Scientist: The target is the catalytic domain of an Asticcacaulis lytic transglycosylase: MIRWKSLVSALGVLLSTGESHAQAPPALARWVEPVREASQRFGVPEDWIYRVMQAESGGQTHLKGQPIRSKVGAMGLMQLMPGTWSDMRRAHNLGADPDDPRDNILAGTAYLRAMFDRFGYPGLFAAYNAGPARYAASLKGETLPAETRAYFKKLVPESQPPVPEVPSLTPSGSGLFAIKRTAEAEGRPKP

The starting nanobody, numbered sequentially rather than by an antibody scheme, is: EVQLVESGGGVVQPGGSLRLSCAASGFTLIDYFNYWYRQAAGIERELIASIFSSNLTSYVDSVKGRFTISRDNSENTMYLQMNSLRAEDTGLYYCASRLPPSSSEPDSPLYWGQGTLVTVSS

This is the structural model for those sequences.
Amino acid sequence: MIRWKSLVSALGVLLSTGESHAQAPPALARWVEPVREASQRFGVPEDWIYRVMQAESGGQTHLKGQPIRSKVGAMGLMQLMPGTWSDMRRAHNLGADPDDPRDNILAGTAYLRAMFDRFGYPGLFAAYNAGPARYAASLKGETLPAETRAYFKKLVPESQPPVPEVPSLTPSGSGLFAIKRTAEAEGRPKP
Amino acid sequence: EVQLVESGGGVVQPGGSLRLSCAASGFTLIDYFNYWYRQAAGIERELIASIFSSNLTSYVDSVKGRFTISRDNSENTMYLQMNSLRAEDTGLYYCASRLPPSSSEPDSPLYWGQGTLVTVSS
């Protein structure tokens, strides 16, 4: 007449597929699909891609009826210099046309990821614009070009929310190395 | 001043291996765009491999799977490991580097090493 209650909790493993997707600025709405593809392929937040594209081209493929070019020859939606375009397209097996919107966005995002891996947030944006050598020199006290300083202010407001998590290029290796570090920190504290 | 010095060239039999080195001074390799080129007699220099700051590498099809570019940042030196060498790999091998462009300046020219000779012969 007495029933024993056994409490067996079956803990199901919930797979979180929730990757955060940023809202496209209205001027960039036509590029949502290639931005999503680039974000997924290179592990770069969509918001960072939109910030760069907005600052570089405003989402325009043409200026005065011609393919968009800067005064010094930066090309397409992500404003890649010819050498940087050539390097990224070869490394990632993209097409030969720097004005192809998809391939330009992918190449620019690959470069942005490389700058993140080297310099982190928010320095990746300054490195993207000035190049890694000039940005690295600025960390040792040299002055960044005025254009790069203005670019950086535009992309990174004075008051910034906590840095988003960016997945490692290797599936989980960086987390393990971080855990084994001692409590001593170098450089800027993180939020 | 930017300087690049190649070494490790020599004579090797078909199917053999060779490792080239490129020591850089006057700049930090990880911050520059870095390449290996080769030149056979009477032919234009050909890009064969590139290495980027994220350790991303790229190769032309003729060397893919046989050659490996790498970098040692503590020694400021890059390498080209060449395996399964063939007669058509004979030539002068150059390392090359350039300052990454900014949006306010034109592309910089390539800086070149002096080259190291690789001869593949039986």

All structures and binding effects here are computed predictions, not laboratory measurements.

The first step makes the swaps Tyr35Gly, Ser54Asn and Arg98Ser. Binder Tyr35 hydrogen-bonds to target Asp87, Ser54 rests on target Ala114, and Arg98 grazes target Gly83, Thr84 and Asp87. Is this a predicted downgrade?

Colleague: Yes, a large one, and no reliable pose emerges. Losing the tyrosine's bond may matter, but the three swaps cannot be separated.

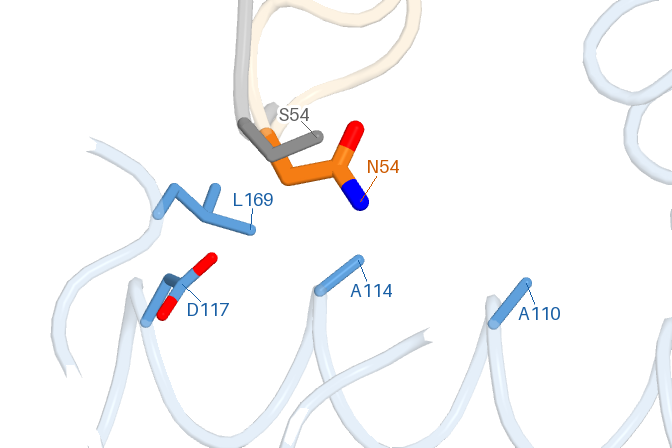
Ser54Asn overlaid on the earlier pose near target Ala110, Ala114 and Asp117, with the old side chain gray, the new orange and target residues blue. Dashes in these pictures mark polar contacts in a single prediction; a bond that most other predictions lack is treated as absent in the text.

Scientist: Binder Asp31 forms a salt bridge with target Arg118, Tyr35 holds target Asp87, and Pro106 brushes target Val72 and Met81. How would you categorise Asp31Ile, Tyr35Arg and Pro106Thr together?

Colleague: Strongly affinity-reducing, by prediction. The binder cannot be placed with confidence, perhaps because two polar contacts in CDR1 are disturbed at once.

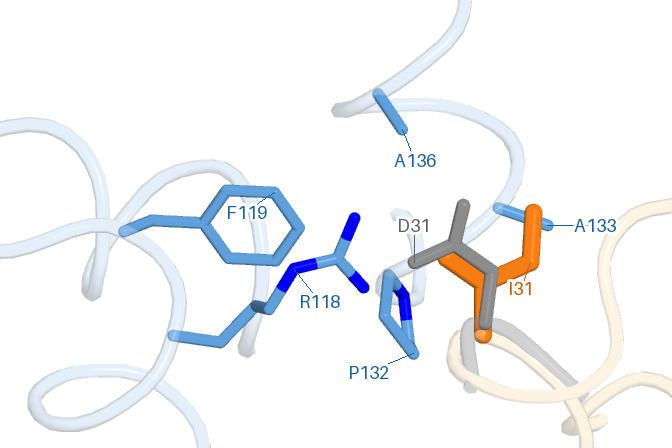
Asp31Ile overlaid on the earlier pose near target Arg118, Pro132 and Ala133.

Scientist: Binder Tyr32 lies against target Ala133 and Phe33 against target Tyr111, while Ser50 has no lasting partner. What do Tyr32Phe, Phe33Arg and Ser50Arg do to binding?

Colleague: They greatly weaken predicted binding, leaving the pose uncertain. Two long, charged side chains may be hard to accommodate here.

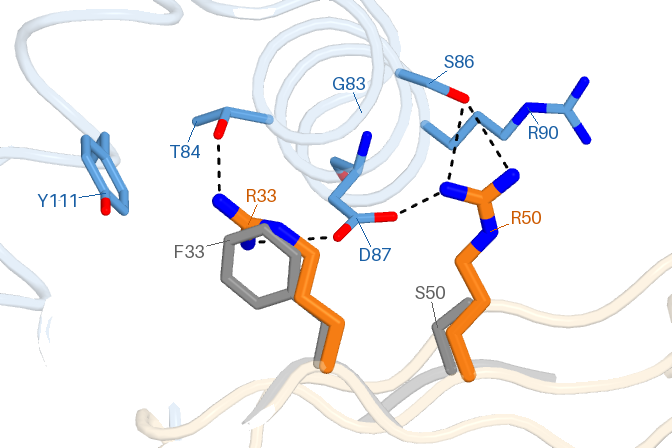
Phe33Arg and Ser50Arg with target Asp87, Arg90 and Tyr111.

Scientist: In CDR3, Glu105 pairs with target Arg134. Does Glu105Tyr leave the target bound more firmly?

Colleague: No, far less firmly in the model. Tyrosine contacts target Ala130, Arg134 and Pro145 and hydrogen-bonds to Thr148, but the salt bridge goes, along with backbone bonds from binder Pro100 and Ser103. Extra packing apparently cannot replace those polar links.

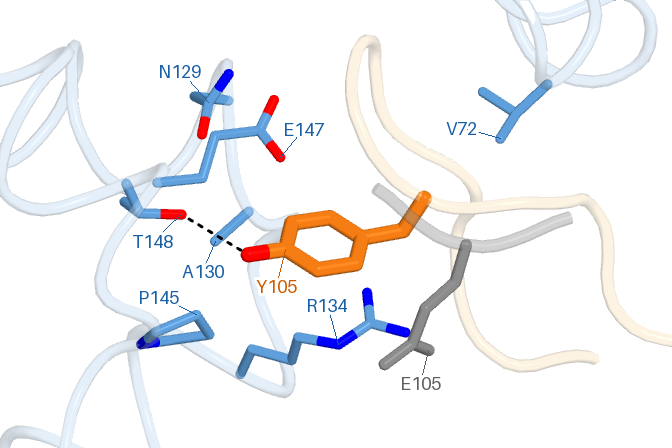
Glu105Tyr with target Ala130, Arg134, Pro145 and Thr148.

Scientist: Next door, Pro106 only skims target Val72 and Met81. Should Pro106Glu count as a downgrade?

Colleague: Yes, a predicted downgrade. Glutamate skims the same residues, and binder Arg98 even gains bonds to target Gly83 and Asp87, so the contacts don't explain it. Proline's rigidity may help shape CDR3.

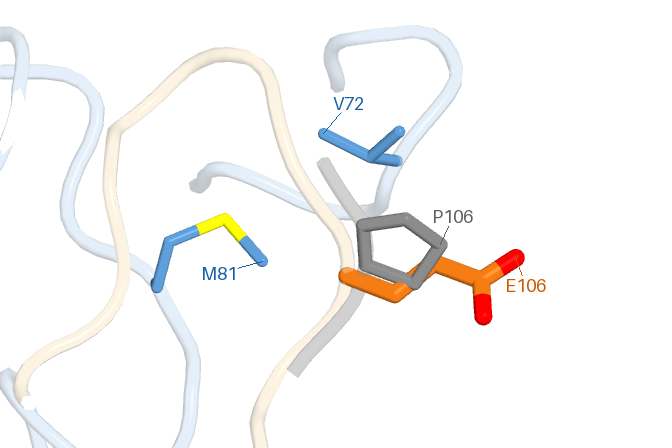
Pro106Glu with target Val72 and Met81.

Scientist: Arg98, in CDR3, lightly touches target Gly83, Thr84 and Asp87. Categorise Arg98His.

Colleague: Affinity-neutral, as computed, so the start remains the incumbent. Histidine meets target Gly83 and hydrogen-bonds to Asp87. The pose shifts, with binder Phe33 gaining contacts while Tyr32, Ser54 and Leu56 lose some, which may balance out.

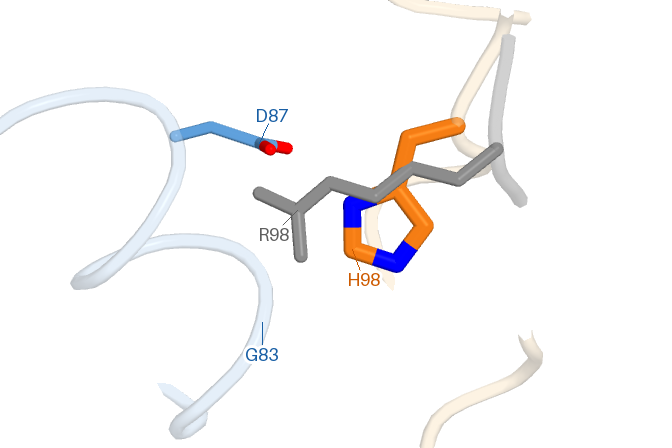
Arg98His with target Gly83 and Asp87, the old binder overlaid on the new pose.

Scientist: Ser58, in CDR2, sits against target Ala91. What does Ser58Asn do?

Colleague: It weakens modelled binding. Asparagine keeps that contact, while binder Arg98 gains bonds and Pro100 loses its backbone bond to target Arg134. These mixed changes offer no clear cause.

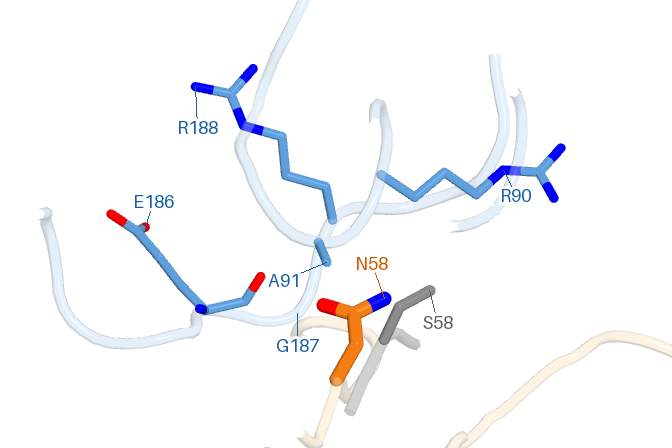
Ser58Asn with target Arg90, Ala91 and Arg188.

Scientist: Asp31, in CDR1, bridges to target Arg118 and touches Ala133. Is the target held more firmly with Asp31Gly alone?

Colleague: No, far less firmly by prediction, with no dependable pose. This single swap suggests that the salt bridge is an anchor, although glycine could also loosen the loop.

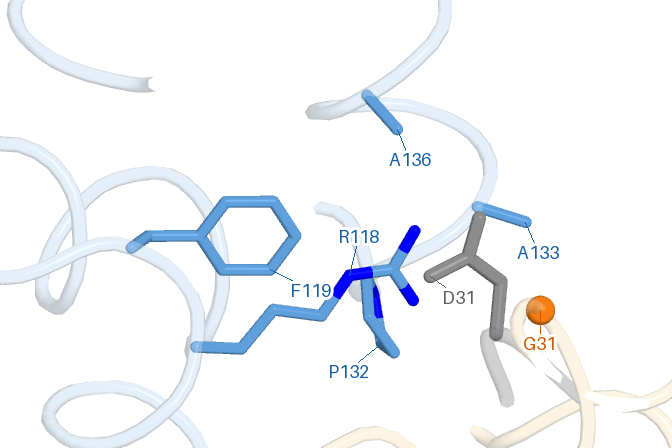
Asp31Gly with target Arg118, Pro132 and Ala133.

Scientist: The next step combines Asn55Arg, Leu99Val and Pro101Gly. Asn55 in CDR2 has no regular partner, while in CDR3 Leu99 leans on target Arg134 and Pro101 on target Met81. Is that a downgrade?

Colleague: No, a predicted upgrade, and it becomes the incumbent. Arg55 just reaches the target stretch from Leu169 to Ser172, Val99 makes no lasting contact, and Gly101 scarcely meets Met81. Binder Phe33 gains target Met88, but other packing disappears. The contacts don't explain the gain, and no one swap can take credit.

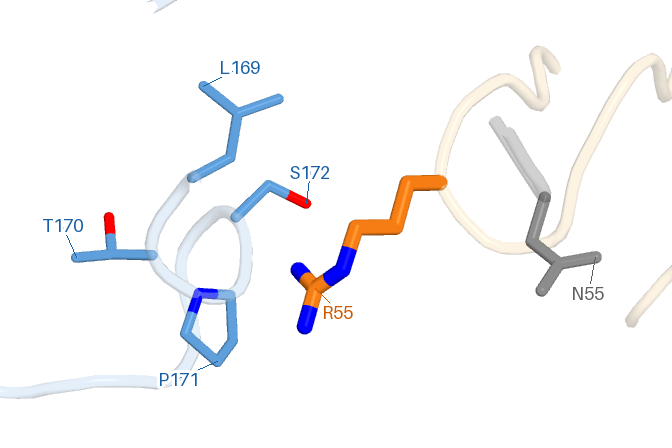
Asn55Arg with target Leu169, Thr170, Pro171 and Ser172.

Scientist: Binder Phe33 now rests on target Asp87 and Met88, Gly101 grazes target Met81, and Ser102 touches target Ala130. Categorise Phe33Asn, Gly101Leu and Ser102Thr together.

Colleague: Sharply affinity-reducing in the prediction, which finds no convincing pose. Removing the aromatic ring or crowding CDR3 could each be responsible.

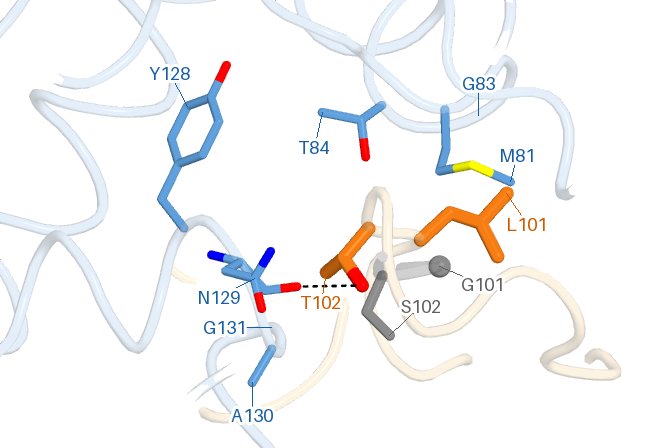
Ser102Thr and Gly101Leu with target Met81, Thr84, Asn129 and Ala130.

Scientist: The incumbent's Arg98 presses against target Gly83. What does Arg98Leu do to binding?

Colleague: It is expected to weaken it. Leucine finds no stable partner, binder Phe33 trades target Met88 for Gly83, and Ser58 leaves target Ala91. A nonpolar side chain probably suits this spot near acidic Asp87 poorly.

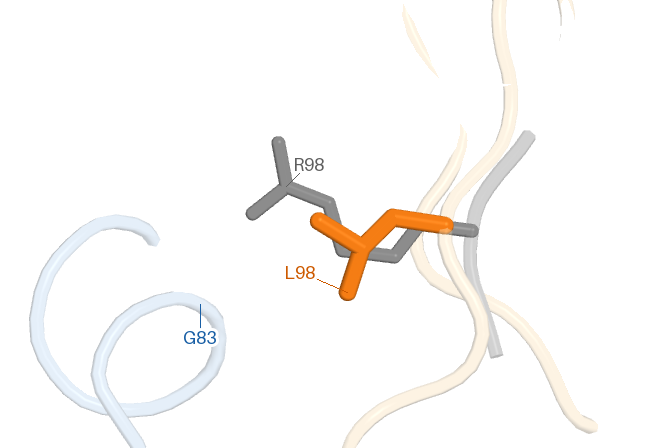
Arg98Leu with target Gly83.

Scientist: Starting from that same Gly83 contact, does Arg98His hold the target more firmly than this incumbent does?

Colleague: No, less firmly, as modelled. Histidine hydrogen-bonds to target Asp87 and binder Arg55 reaches target Asp117, but Tyr35 loses its packing against Asp87 and Ser103 its bond to target Glu147. The same swap is neutral in the starting design, so its effect seems to depend on the surrounding residues.

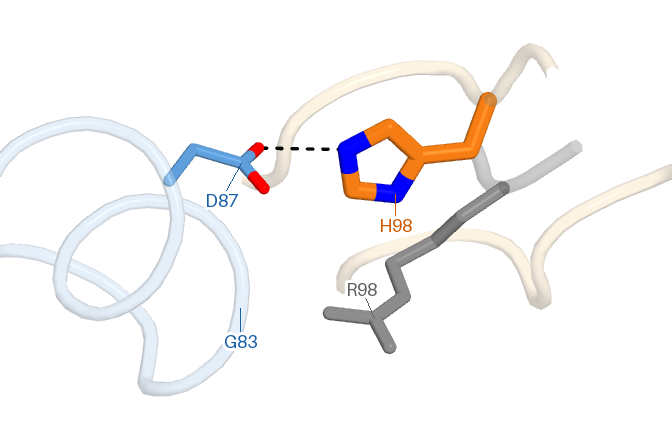
Arg98His with target Gly83 and Asp87.

Scientist: Leu56, in CDR2, lies against Met88 and His92 on a target helix. Should Leu56His be considered a downgrade?

Colleague: No, a computed upgrade, and it is carried forward. Histidine keeps both contacts, adds target Ala110 and hydrogen-bonds to His92. Binder Phe52 gains target Tyr111, although Leu47 and Ser58 lose contacts. A ring that can both pack and hydrogen-bond probably suits this partly polar site.

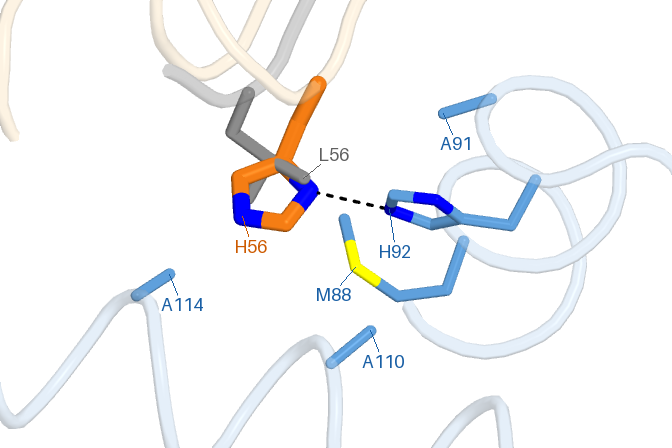
Leu56His with target Met88, His92 and Ala110.

Scientist: Binder Arg55 now sits near another positive charge, target Arg113. Categorise Arg55Gly.

Colleague: Strongly affinity-reducing, by prediction. Glycine has no lasting contact, the pose shifts, and binder Phe33 leaves target Thr84 and Asp87 for Met115. Any relief from repulsion may be outweighed by a more flexible CDR2.

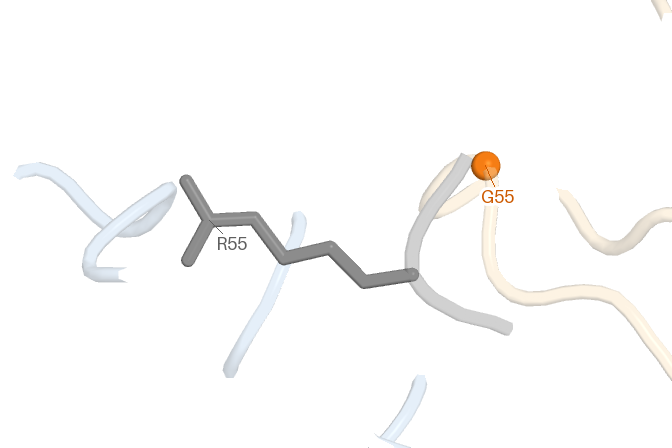
Arg55Gly, the old binder overlaid on the new pose, with no target residue near enough to draw.

Scientist: Binder Ile30 touches target Arg118, Ser102 touches target Ala130, and Glu105 pairs with target Arg134. What do Ile30Met, Ser102Leu and Glu105Asp do?

Colleague: They weaken predicted binding greatly. Met30 and Asp105 keep those interactions, and Leu102 spreads across target Tyr111, Asn129 and Ala130. However, binder Phe52 loses Tyr111 and Ser103 loses backbone bonds with Asn129. Leucine may displace its neighbours, though its effect isn't isolated.

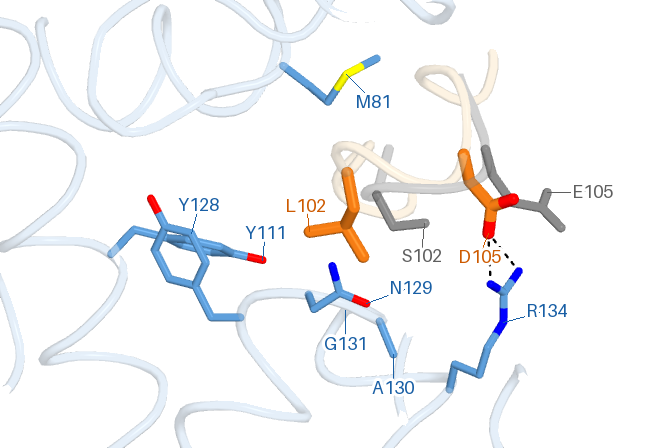
Ser102Leu and Glu105Asp with target Tyr111, Asn129, Ala130 and Arg134.

Scientist: Returning to binder Arg55, near target Arg113, does Arg55His give a firmer hold?

Colleague: No, about as firm in the model, so arginine stays. Histidine settles against target Leu169. Given the glycine result, having a substantial side chain here seems to matter more than having a positive charge.

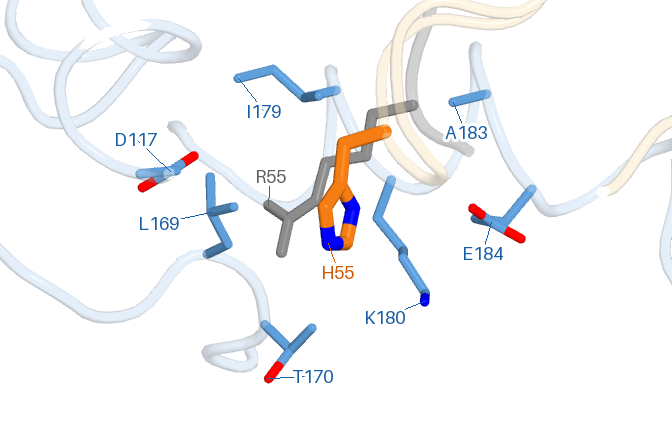
Arg55His with target Asp117, Leu169 and Thr170.

Scientist: Binder Gly101 makes only glancing contact with target Met81 and Thr84. Is Gly101Pro, which restores the starting residue, a downgrade?

Colleague: No, a predicted upgrade and the new incumbent. Proline fits against Met81, and binder Ser102 bonds to the backbone of target Ala130. Binder Tyr32 and Arg55 gain packing, though Ser103 loses its bonds to target Asn129. Proline probably braces CDR3, which suggests that the earlier triple swap succeeds despite its glycine.

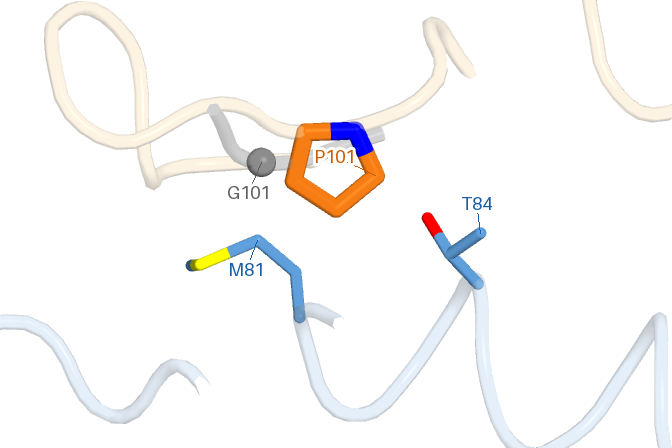
Gly101Pro with target Met81 and Thr84.

Scientist: Binder Tyr32 touches target Ala133, Phe52 nestles among target Tyr111, Ala114, Met115 and Pro132, and Ser54 has no consistent partner. Categorise Tyr32Arg, Phe52Tyr and Ser54Leu.

Colleague: Affinity-reducing, as computed. Arg32 loses Ala133 and Tyr52 loses Tyr111, while Leu54 reaches target Glu186. The added hydroxyl may fit that largely nonpolar patch poorly, but any of the swaps could contribute.

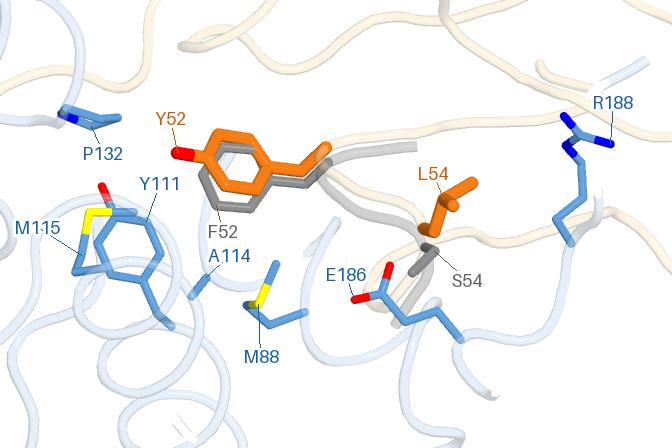
Phe52Tyr and Ser54Leu with target Tyr111, Ala114, Met115, Pro132 and Glu186.

Scientist: Which design comes out best overall?

Colleague: The one carrying Asn55Arg, Leu56His and Leu99Val, with Pro101 restored. It has a confidently modelled interface and is predicted to bind far better than the start: EVQLVESGGGVVQPGGSLRLSCAASGFTLIDYFNYWYRQAAGIERELIASIFSSRHTSYVDSVKGRFTISRDNSENTMYLQMNSLRAEDTGLYYCASRVPPSSSEPDSPLYWGQGTLVTVSS

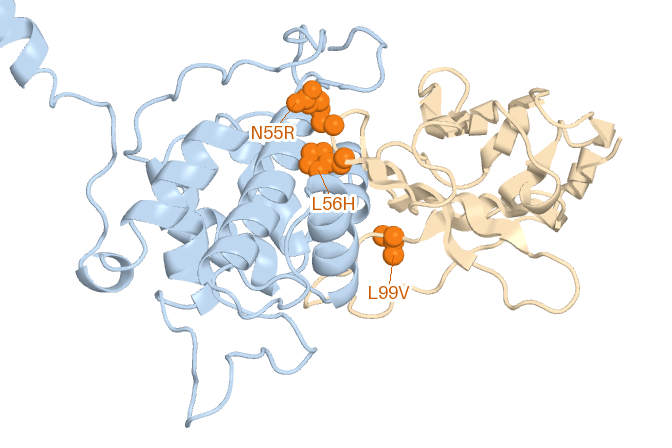
The final complex, with the target pale blue, the binder pale orange and side chains that differ from the start as orange spheres.

Scientist: What does this target want from a binder?

Colleague: The predictions favor acidic residues at binder positions 31 and 105, facing target Arg118 and Arg134, and polar partners for target Asp87, supplied by Tyr35 and Arg98. They favor histidine at 56 to pack and hydrogen-bond at target His92, a small serine at 58, and prolines at 101 and 106 against target Met81 and Val72. Position 55 accepts arginine or histidine. Binder Phe33 and Phe52 supply aromatic packing and Ser102 seems best kept small, though the evidence for those three comes only from combined swaps.

The predictions disfavor glycine at 31, 55 or 101, leucine at 98, and trading the salt bridge at 105 for bulk, even when the larger side chain touches more of the target.